The target is a DUF3263 domain-containing protein from Segniliparus rotundus.

Target sequence: MIAGMKNAFGLDPLSADRLAFERLWFKTGAGKESAIRARFGESPVAYFQALNRLLDDPAAYRADPVLVKRLRRLRSARERVRRAA

Starting antibody Fv, its heavy (HC) and light (LC) chains each numbered sequentially: VH: DVQLQESGPSLVKPSQTLSLTCSVTGDSVTRYFWSWIRKFPGNRLEYMGYVNYRGDTYYNPSLKSRISITRDTSKNQYYLDLNSVTTEDTATYYCANGGFQYWGQGTLVTVSA VL: DIVLTQSPATLSVTPGNSVSLSCRASQSVEFMLHWYQQKSHESPRLLIKYAELRESGIPSRFRGRGRGTRFRLSINSVETEDFGMYFCQQSIELPYTFGGGTKLEIK

Predicted complex (target, then binder):
């Protein structure tokens, strides 16, 4: 089995790229889905599913705790709105 | 410690198919996506396309339907086929991972009669 | 396709001095702009991703700035190892495109 390269926090390159993209993009909002398709070669649905799993990874928290806490709060807020509806 | 290595012929005749192999160690071709890029004489770089972790491909429209990118997950390799080459396809060809953190050393392919 | 125009084409500098390289996009690429160094007979090396984020192992003398259509790469106190070609690349849309490069050479 070939082990993937990981950074100093224990993140593989794809996961590290997702966090870097989220750190910078959230401020614009516009065109994010198109950029996801171009940068990651993924549908937005697949991208956000992977991001949601990454948010629960301790390595992601170590790499960028401020970002991960913010993204977790946004996920929790969406879940509360969904349940209330 | 990811390494990529291009291999294949250095000389191809016009109208033939240019075929290259990228061998990957330290990561799996089933992760992220894997690209081919070429550099023409005069330092112009052109993105050619990718194969991603699901096996989907993207090809630069500039290459029309001449390009094919495939992979062999059991050998941890991916491949470039460029059909119907001309002297304008003379370039150094690179393979690279999706984030472009790791590149092969490049292989010069000359298209000449 | 998005055209990236780099200037100047060649930049001569004495080691120890600072330089700034430009990349202009034909349309907005947001922050999806990356910088590479390529020395003679070597493969491209990623320096800066997403306009401003230094890749691991890249010295702090390299700084990227910009958003939208105008970007700069600054190199403070150029060292002899910094001479070579520099390229910008956009990833906001496919096909990815590269600038024509700036050659950094010793004065």
């Amino acid at each position: 089995m070939i082990a993937g390269m990981k950074n100093a926090f224990g993140l593989d390159p794809l996961s590290a790229d997702r966090l870097a993209f989220e750190r910078l993009w959230f401020k614009t909002g516009a065109g994010k889905e198109s950029a996801i398709r171009a940068r990651f070669g993924e549908s937005p649905v697949a991208y956000f599913q992977a991001l949601n799993r990454l948010l629960d990874d301790p390595a992601a928290y170590r790499a960028d705790p401020v970002l991960v806490k913010r993204l977790r709060r946004l996920r929790s807020a969406r879940e509360r709105v969904r349940r209330a509806a | 410690d990811v390494q990529l290595q291009e291999s294949g012929p250095s000389l191809v005749k016009p109208s033939q198919t240019l075929s290259l192999t990228c061998s990957v160690t330290g990561d799996s071709v089933t992760r992220y996506f894997w690209s081919w890029i070429r550099k023409f004489p005069g330092n112009r770089l052109e993105y050619m396309g990718y194969v991603n972790y699901r096996g989907d491909t993207y090809y630069n429209p500039s290459l029309k339907s001449r390009i094919s990118i495939t992979r062999d997950t059991s050998k941890n390799q991916y491949y470039l086929d460029l059909n119907s080459v001309t002297t304008e396809d003379t370039a150094t060809y690179y393979c690279a991972n999706g984030g472009f953190q790791y590149w092969g050393q490049g292989t010069l392919v000359t298209v000449s009669a | 396709d998005i055209v990236l125009t780099q200037s100047p084409a060649t930049l001569s500098v004495t080691p120890g001095n600072s330089v700034s390289l430009s990349c202009r996009a034909s349309q907005s690429v947001e922050f999806m702009l990356h910088w590479y160094q390529q020395k003679s007979h070597e493969s491209p090396r990623l320096l800066i991703k997403y306009a401003e984020l230094r890749e691991s192992g890249i010295p702090s003398r390299f700084r990227g700035r910009g958003r939208g259509t105008r970007f700069r790469l600054s190199i403070n106190s150029v060292e002899t190892e910094d001479f070579g070609m520099y390229f910008c690349q956009q990833s906001i849309e496919l096909p990815y495109t590269f600038g024509g490069g700036t050659k950094l050479e010793i004065k």

All structures and outcomes here are computed from models of the interface, not measured.

Would one expect HC G98N with LC I92L to weaken binding relative to the starting design? Yes, far weaker binding is predicted. In the parent sequence, LC Ile92 in CDR-L3 rests against target Trp25, while HC Gly98 in CDR-H3 only grazes target Arg39. Leucine keeps the hydrophobicity but moves the branch point, which may spoil the fit. The variant has no reliable pose, so the cause is uncertain.

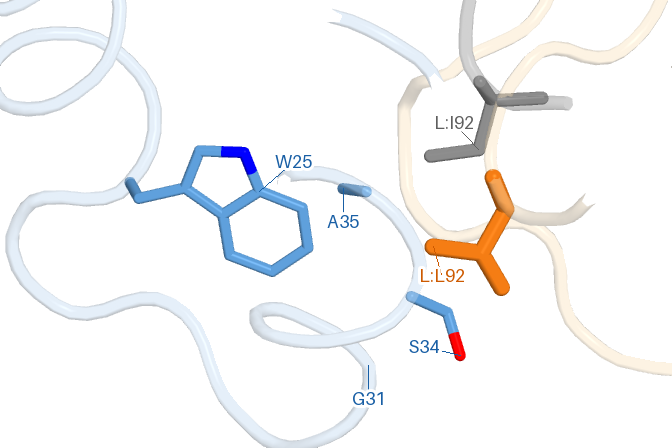
LC I92L near target Trp25, Gly31, Ser34 and Ala35, with the old side chain gray, the new one orange and target residues blue. In every panel, a dashed line is a polar contact in that particular model; the discussion ignores those that don't recur across predictions.

Do HC F33Q and LC Y96M increase predicted binding, decrease it or leave it unchanged? They decrease it sharply. HC Phe33 in CDR-H1 lies against target Arg39 and Phe40, and LC Tyr96 in CDR-L3 hydrogen-bonds to the backbone of target Ala38. Methionine cannot donate that bond, but the model cannot place the variant confidently, and neither substitution can be blamed alone.

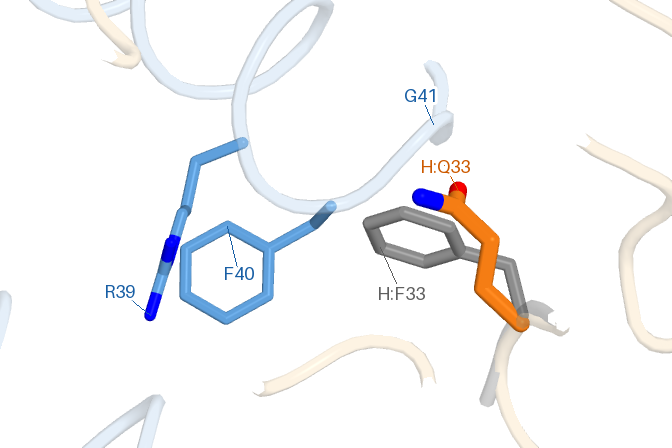
HC F33Q, overlaid on the parent pose, near target Arg39, Phe40 and Gly41.

Is the predicted effect of HC D27L and N52Y with LC Y50K and Y96L positive, negative or null? Strongly negative, with no dependable pose. LC Tyr50 in CDR-L2 hydrogen-bonds to target Asp17 and Arg39 and covers Ala20, Phe21 and Leu24. Lysine lacks its flat ring and would bring positive charge near Arg39. The bonds from HC Asn52 and LC Tyr96 to the target backbone are also at risk.

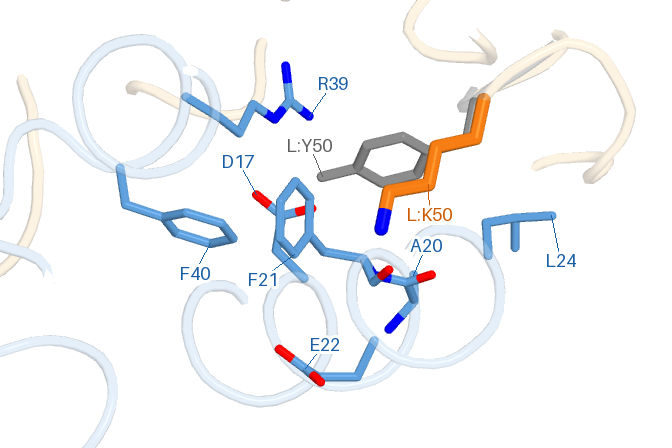
LC Y50K, overlaid on the parent pose, near target Asp17, Phe21, Leu24 and Arg39.

Would one anticipate weaker binding from HC Y32F with R54N? Yes, the prediction is weaker. HC Phe32 still meets target Leu14, but loses the tyrosine's hydrogen bond to Asp17 and its contact with Phe40. HC Gly26 and Asn76 also let go of target Met5 and Ile2. HC position 54 has no steady contact either way, so a shift around CDR-H1 is a plausible, unproven cause.

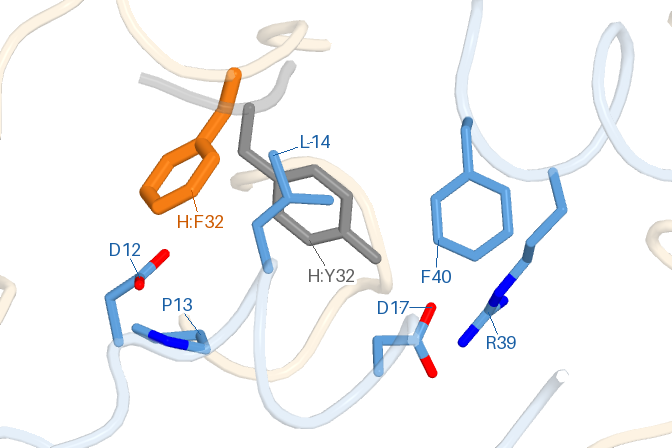
HC Y32F near target Leu14, Asp17 and Phe40.

How should modelled binding with LC E93R and L94P be classified: increased, decreased or unchanged? Greatly decreased. In the parent, LC Leu94 sits against target Ala38, which LC Glu93 only brushes. A charge reversal and a second consecutive proline could reshape CDR-L3, though no trustworthy pose emerges to show it.

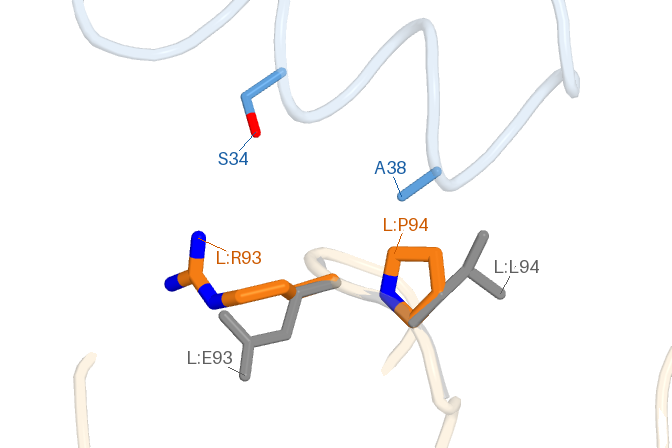
LC L94P and E93R, overlaid on the parent pose, near target Ser34 and Ala38.

Are HC Y50R, G98Y and Y102V with LC Y50R positive, negative or null for predicted affinity? Heavily negative, and the pose is unresolved. The original HC residues make only glancing contact with target Gly41, Arg39 and Met5, respectively. The likelier loss is LC Tyr50, whose replacement would set an arginine beside target Arg39.

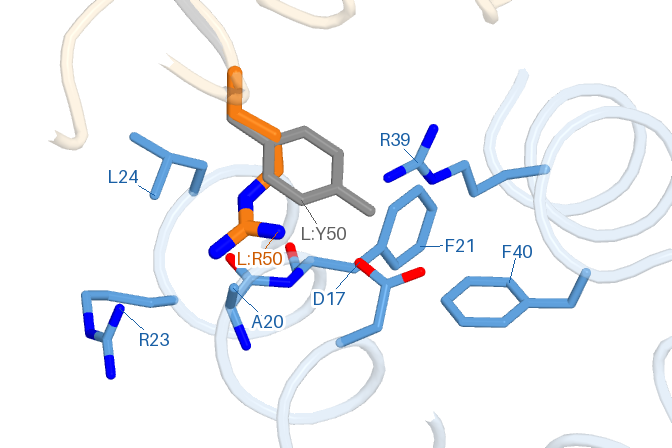
LC Y50R, overlaid on the parent pose, near target Asp17, Phe21, Arg23 and Arg39.

Should HC D27N and F33G with LC Y50H and I92V be expected to bind less well than the parent sequence? Yes, much less well, with no convincing pose. Histidine at LC 50 keeps a ring but probably cannot match the reach of tyrosine's hydroxyl to target Asp17 and Arg39. HC Gly33 and LC Val92 also offer less surface to target Phe40 and Trp25, respectively.

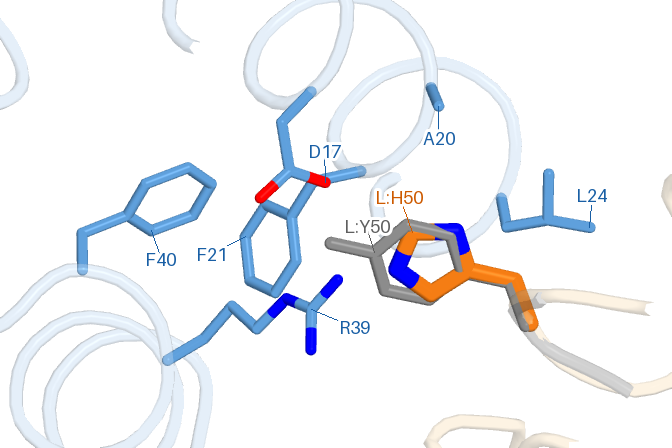
LC Y50H, overlaid on the parent pose, near target Asp17, Phe21, Leu24 and Arg39.

Is predicted binding increased, decreased or unchanged by HC R31L and Y50T with LC Y50M and I92Y? Markedly decreased, and the model settles on no pose. Methionine at LC 50 could suit target Phe21 and Leu24, but cannot reproduce the hydroxyl's hydrogen bonds. LC Tyr92 alters the contact with target Trp25 as well, while the replaced HC residues are peripheral.

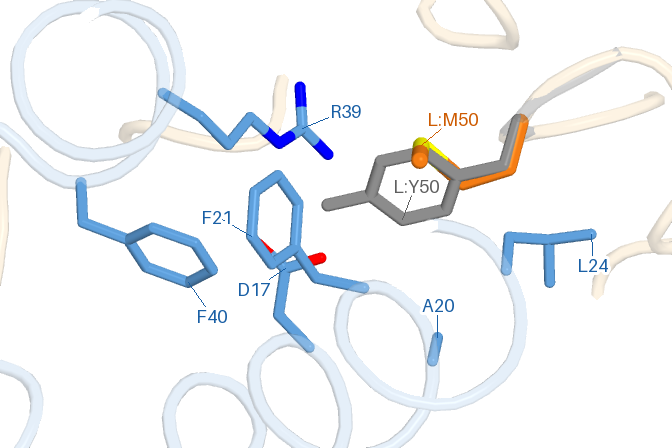
LC Y50M, overlaid on the parent pose, near target Asp17, Phe21, Leu24 and Arg39.

What sign does the computed effect of HC D27E and Y50M with LC I92P and L94I take? Negative, by a wide margin. The original LC residues hold CDR-L3 against target Trp25 and Ala38, whereas the HC residues hardly reach the target. Proline and a beta-branched isoleucine may constrain that loop, an inference made without a reliable pose.

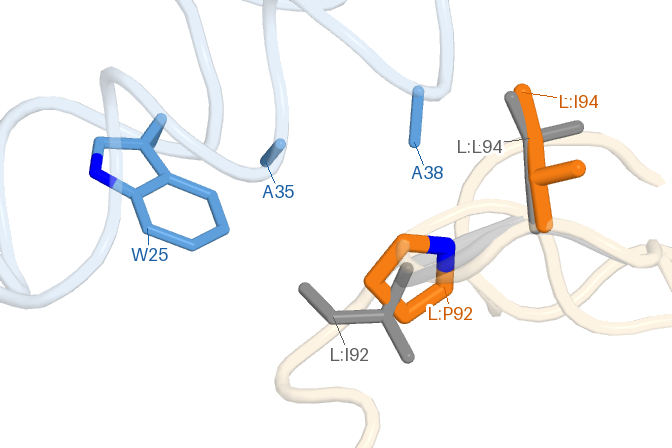
LC I92P and L94I, overlaid on the parent pose, near target Trp25, Ala35 and Ala38.

Would one anticipate a loss of binding from LC S91T with I92F? No, comparable binding is predicted. LC Phe92 keeps the contact with target Trp25 and adds Ala35, while LC Thr91 skims target Ala38 and Arg39 as serine does. HC Phe33 loses target Phe40, perhaps offsetting the gain. The parent sequence stays in place.

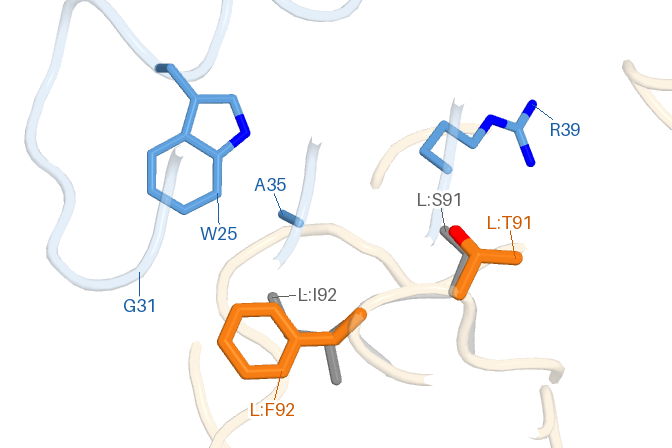
LC I92F and S91T near target Trp25, Gly31, Ala35 and Arg39.

Do HC T30S and F33K raise modelled binding, lower it or leave it unchanged? They raise it, and this variant becomes the parent sequence. Where HC Phe33 lay against target Arg39 and Phe40, lysine hydrogen-bonds to the Arg39 backbone. Carbonyls at a helix end suit a positive donor, which may explain the gain, although the untouching HC Ser30 could contribute.

HC Asp27 and Tyr32 gain contact with target Gly4 and Asp12, and LC Tyr96 bonds to the target's Arg39 backbone. The hydrogen bonds from HC Gly26 to target Met5 and HC Tyr32 to target Asp17 disappear, so neither seems essential.

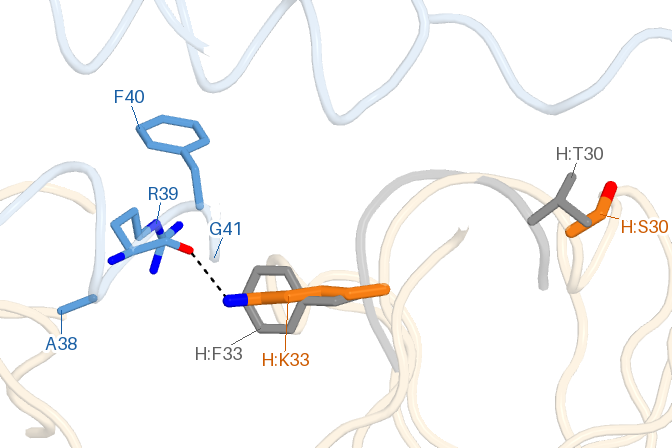
HC F33K and T30S, with target Ala38, Arg39, Phe40 and Gly41.

Is the predicted effect of HC Y32V and Y53K with LC E30H and L94I positive, negative or null? Strongly negative, with no credible pose. Valine may be too short to follow HC Tyr32 onto target Asp12 and Leu14. Lysine at HC 53 might pair with target Glu42, but no benefit shows in a set that also alters the LC contacts with target Trp25 and Ala38.

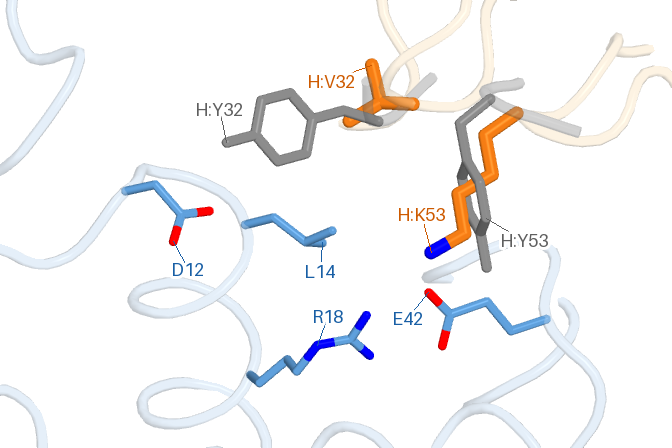
HC Y53K and Y32V near target Asp12, Leu14, Arg18 and Glu42.

Would one expect HC K33W with LC H34E, I92D and E93M to bind less well than the parent? Yes, far weaker binding is expected, and the pose is uncertain. HC Lys33 and LC His34 both hydrogen-bond to target Arg39, and both are replaced. Glutamate could complement that arginine, but tryptophan gives up the lysine's amine, and LC Asp92 puts charge against target Trp25.

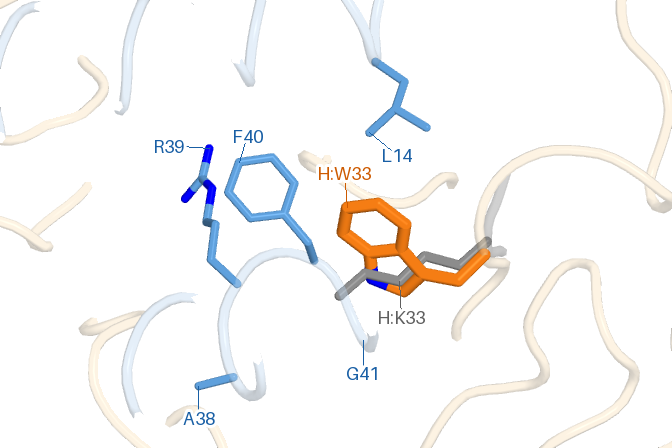
HC K33W near target Leu14, Ala38, Arg39, Phe40 and Gly41.

Classify predicted binding with HC G98N and F100E plus LC E30D and Y96P: increased, decreased or unchanged? Increased, and all these substitutions pass into the parent sequence. HC Asn98 now brushes target Pro13 and Leu14, HC position 100 still has no steady contact, and LC Asp30 stays against target Trp25. LC Pro96 gives up the tyrosine's backbone bonds and only grazes target Ala38.

HC Tyr50 and LC Met32 gain target Gly41 and Ala35, while LC Leu53 loses target Ala20 and LC Lys49 nears the like-charged target Arg39. These mixed changes do not clearly explain the improvement. They do show that HC G98N, from the first round, and loss of LC Tyr96 are tolerated in this setting.

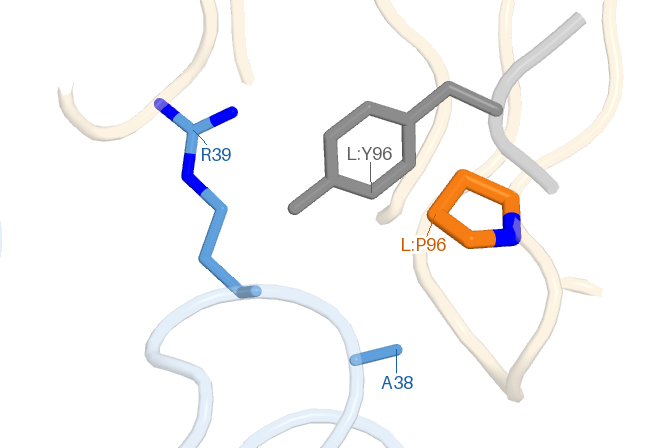
LC Y96P near target Ala38 and Arg39.

Are HC G99S with LC Y50K, S91G and E93D positive, negative or null for computed affinity? Sharply negative, without a dependable pose. Lysine again removes the LC Tyr50 ring and hydroxyl, and glycine strips the LC Ser91 side chain from target Ala38 and Arg39. The other replaced residues make only slight contact. The parent sequence is retained.

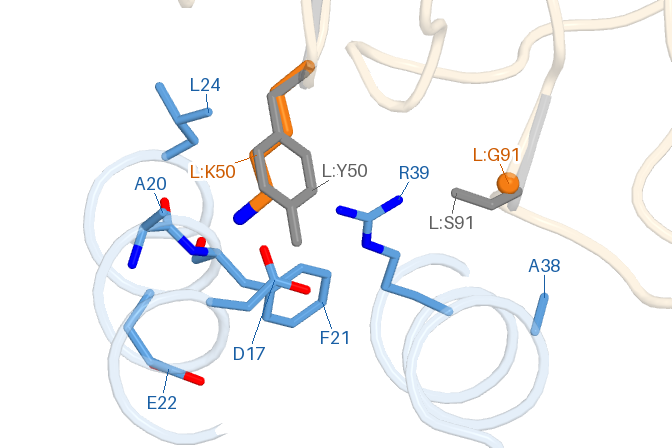
LC Y50K and S91G, overlaid on the parent pose, near target Asp17, Phe21, Ala38 and Arg39.

The best design carries HC T30S, F33K, G98N and F100E with LC E30D and Y96P. It has a confidently modelled interface and is predicted to bind far better than the start.

Final sequence: VH: DVQLQESGPSLVKPSQTLSLTCSVTGDSVSRYKWSWIRKFPGNRLEYMGYVNYRGDTYYNPSLKSRISITRDTSKNQYYLDLNSVTTEDTATYYCANNGEQYWGQGTLVTVSA VL: DIVLTQSPATLSVTPGNSVSLSCRASQSVDFMLHWYQQKSHESPRLLIKYAELRESGIPSRFRGRGRGTRFRLSINSVETEDFGMYFCQQSIELPPTFGGGTKLEIK

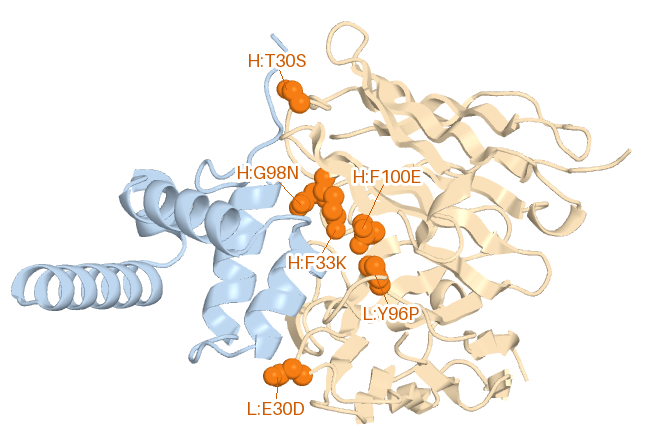
The final complex, with the target pale blue, the binder pale orange and side chains that differ from the start as orange spheres.

The predictions favor a binder built around target Arg39 and the helical face carrying Asp17, Phe21 and Leu24. Tyrosine at LC 50 serves both with its ring and hydroxyl, supported by LC His34 bonding to target Arg39 and LC Lys49 forming a salt bridge with target Asp17. Lysine is favored at HC 33, where it bonds to the backbone of target Ala38 and Arg39, while HC Asn52 and Tyr53 bond to target Gly41 and Glu42.

Nonpolar contact is favored from LC Phe31, Met32, Ile92 (or Phe92) and Leu94 across target Leu24, Trp25 and Ala38, and from HC Tyr32 over target Leu14. The predictions argue against replacing LC Tyr50, shrinking HC Tyr32, or putting proline at LC 92 or 94, though each of these was tried only alongside other substitutions.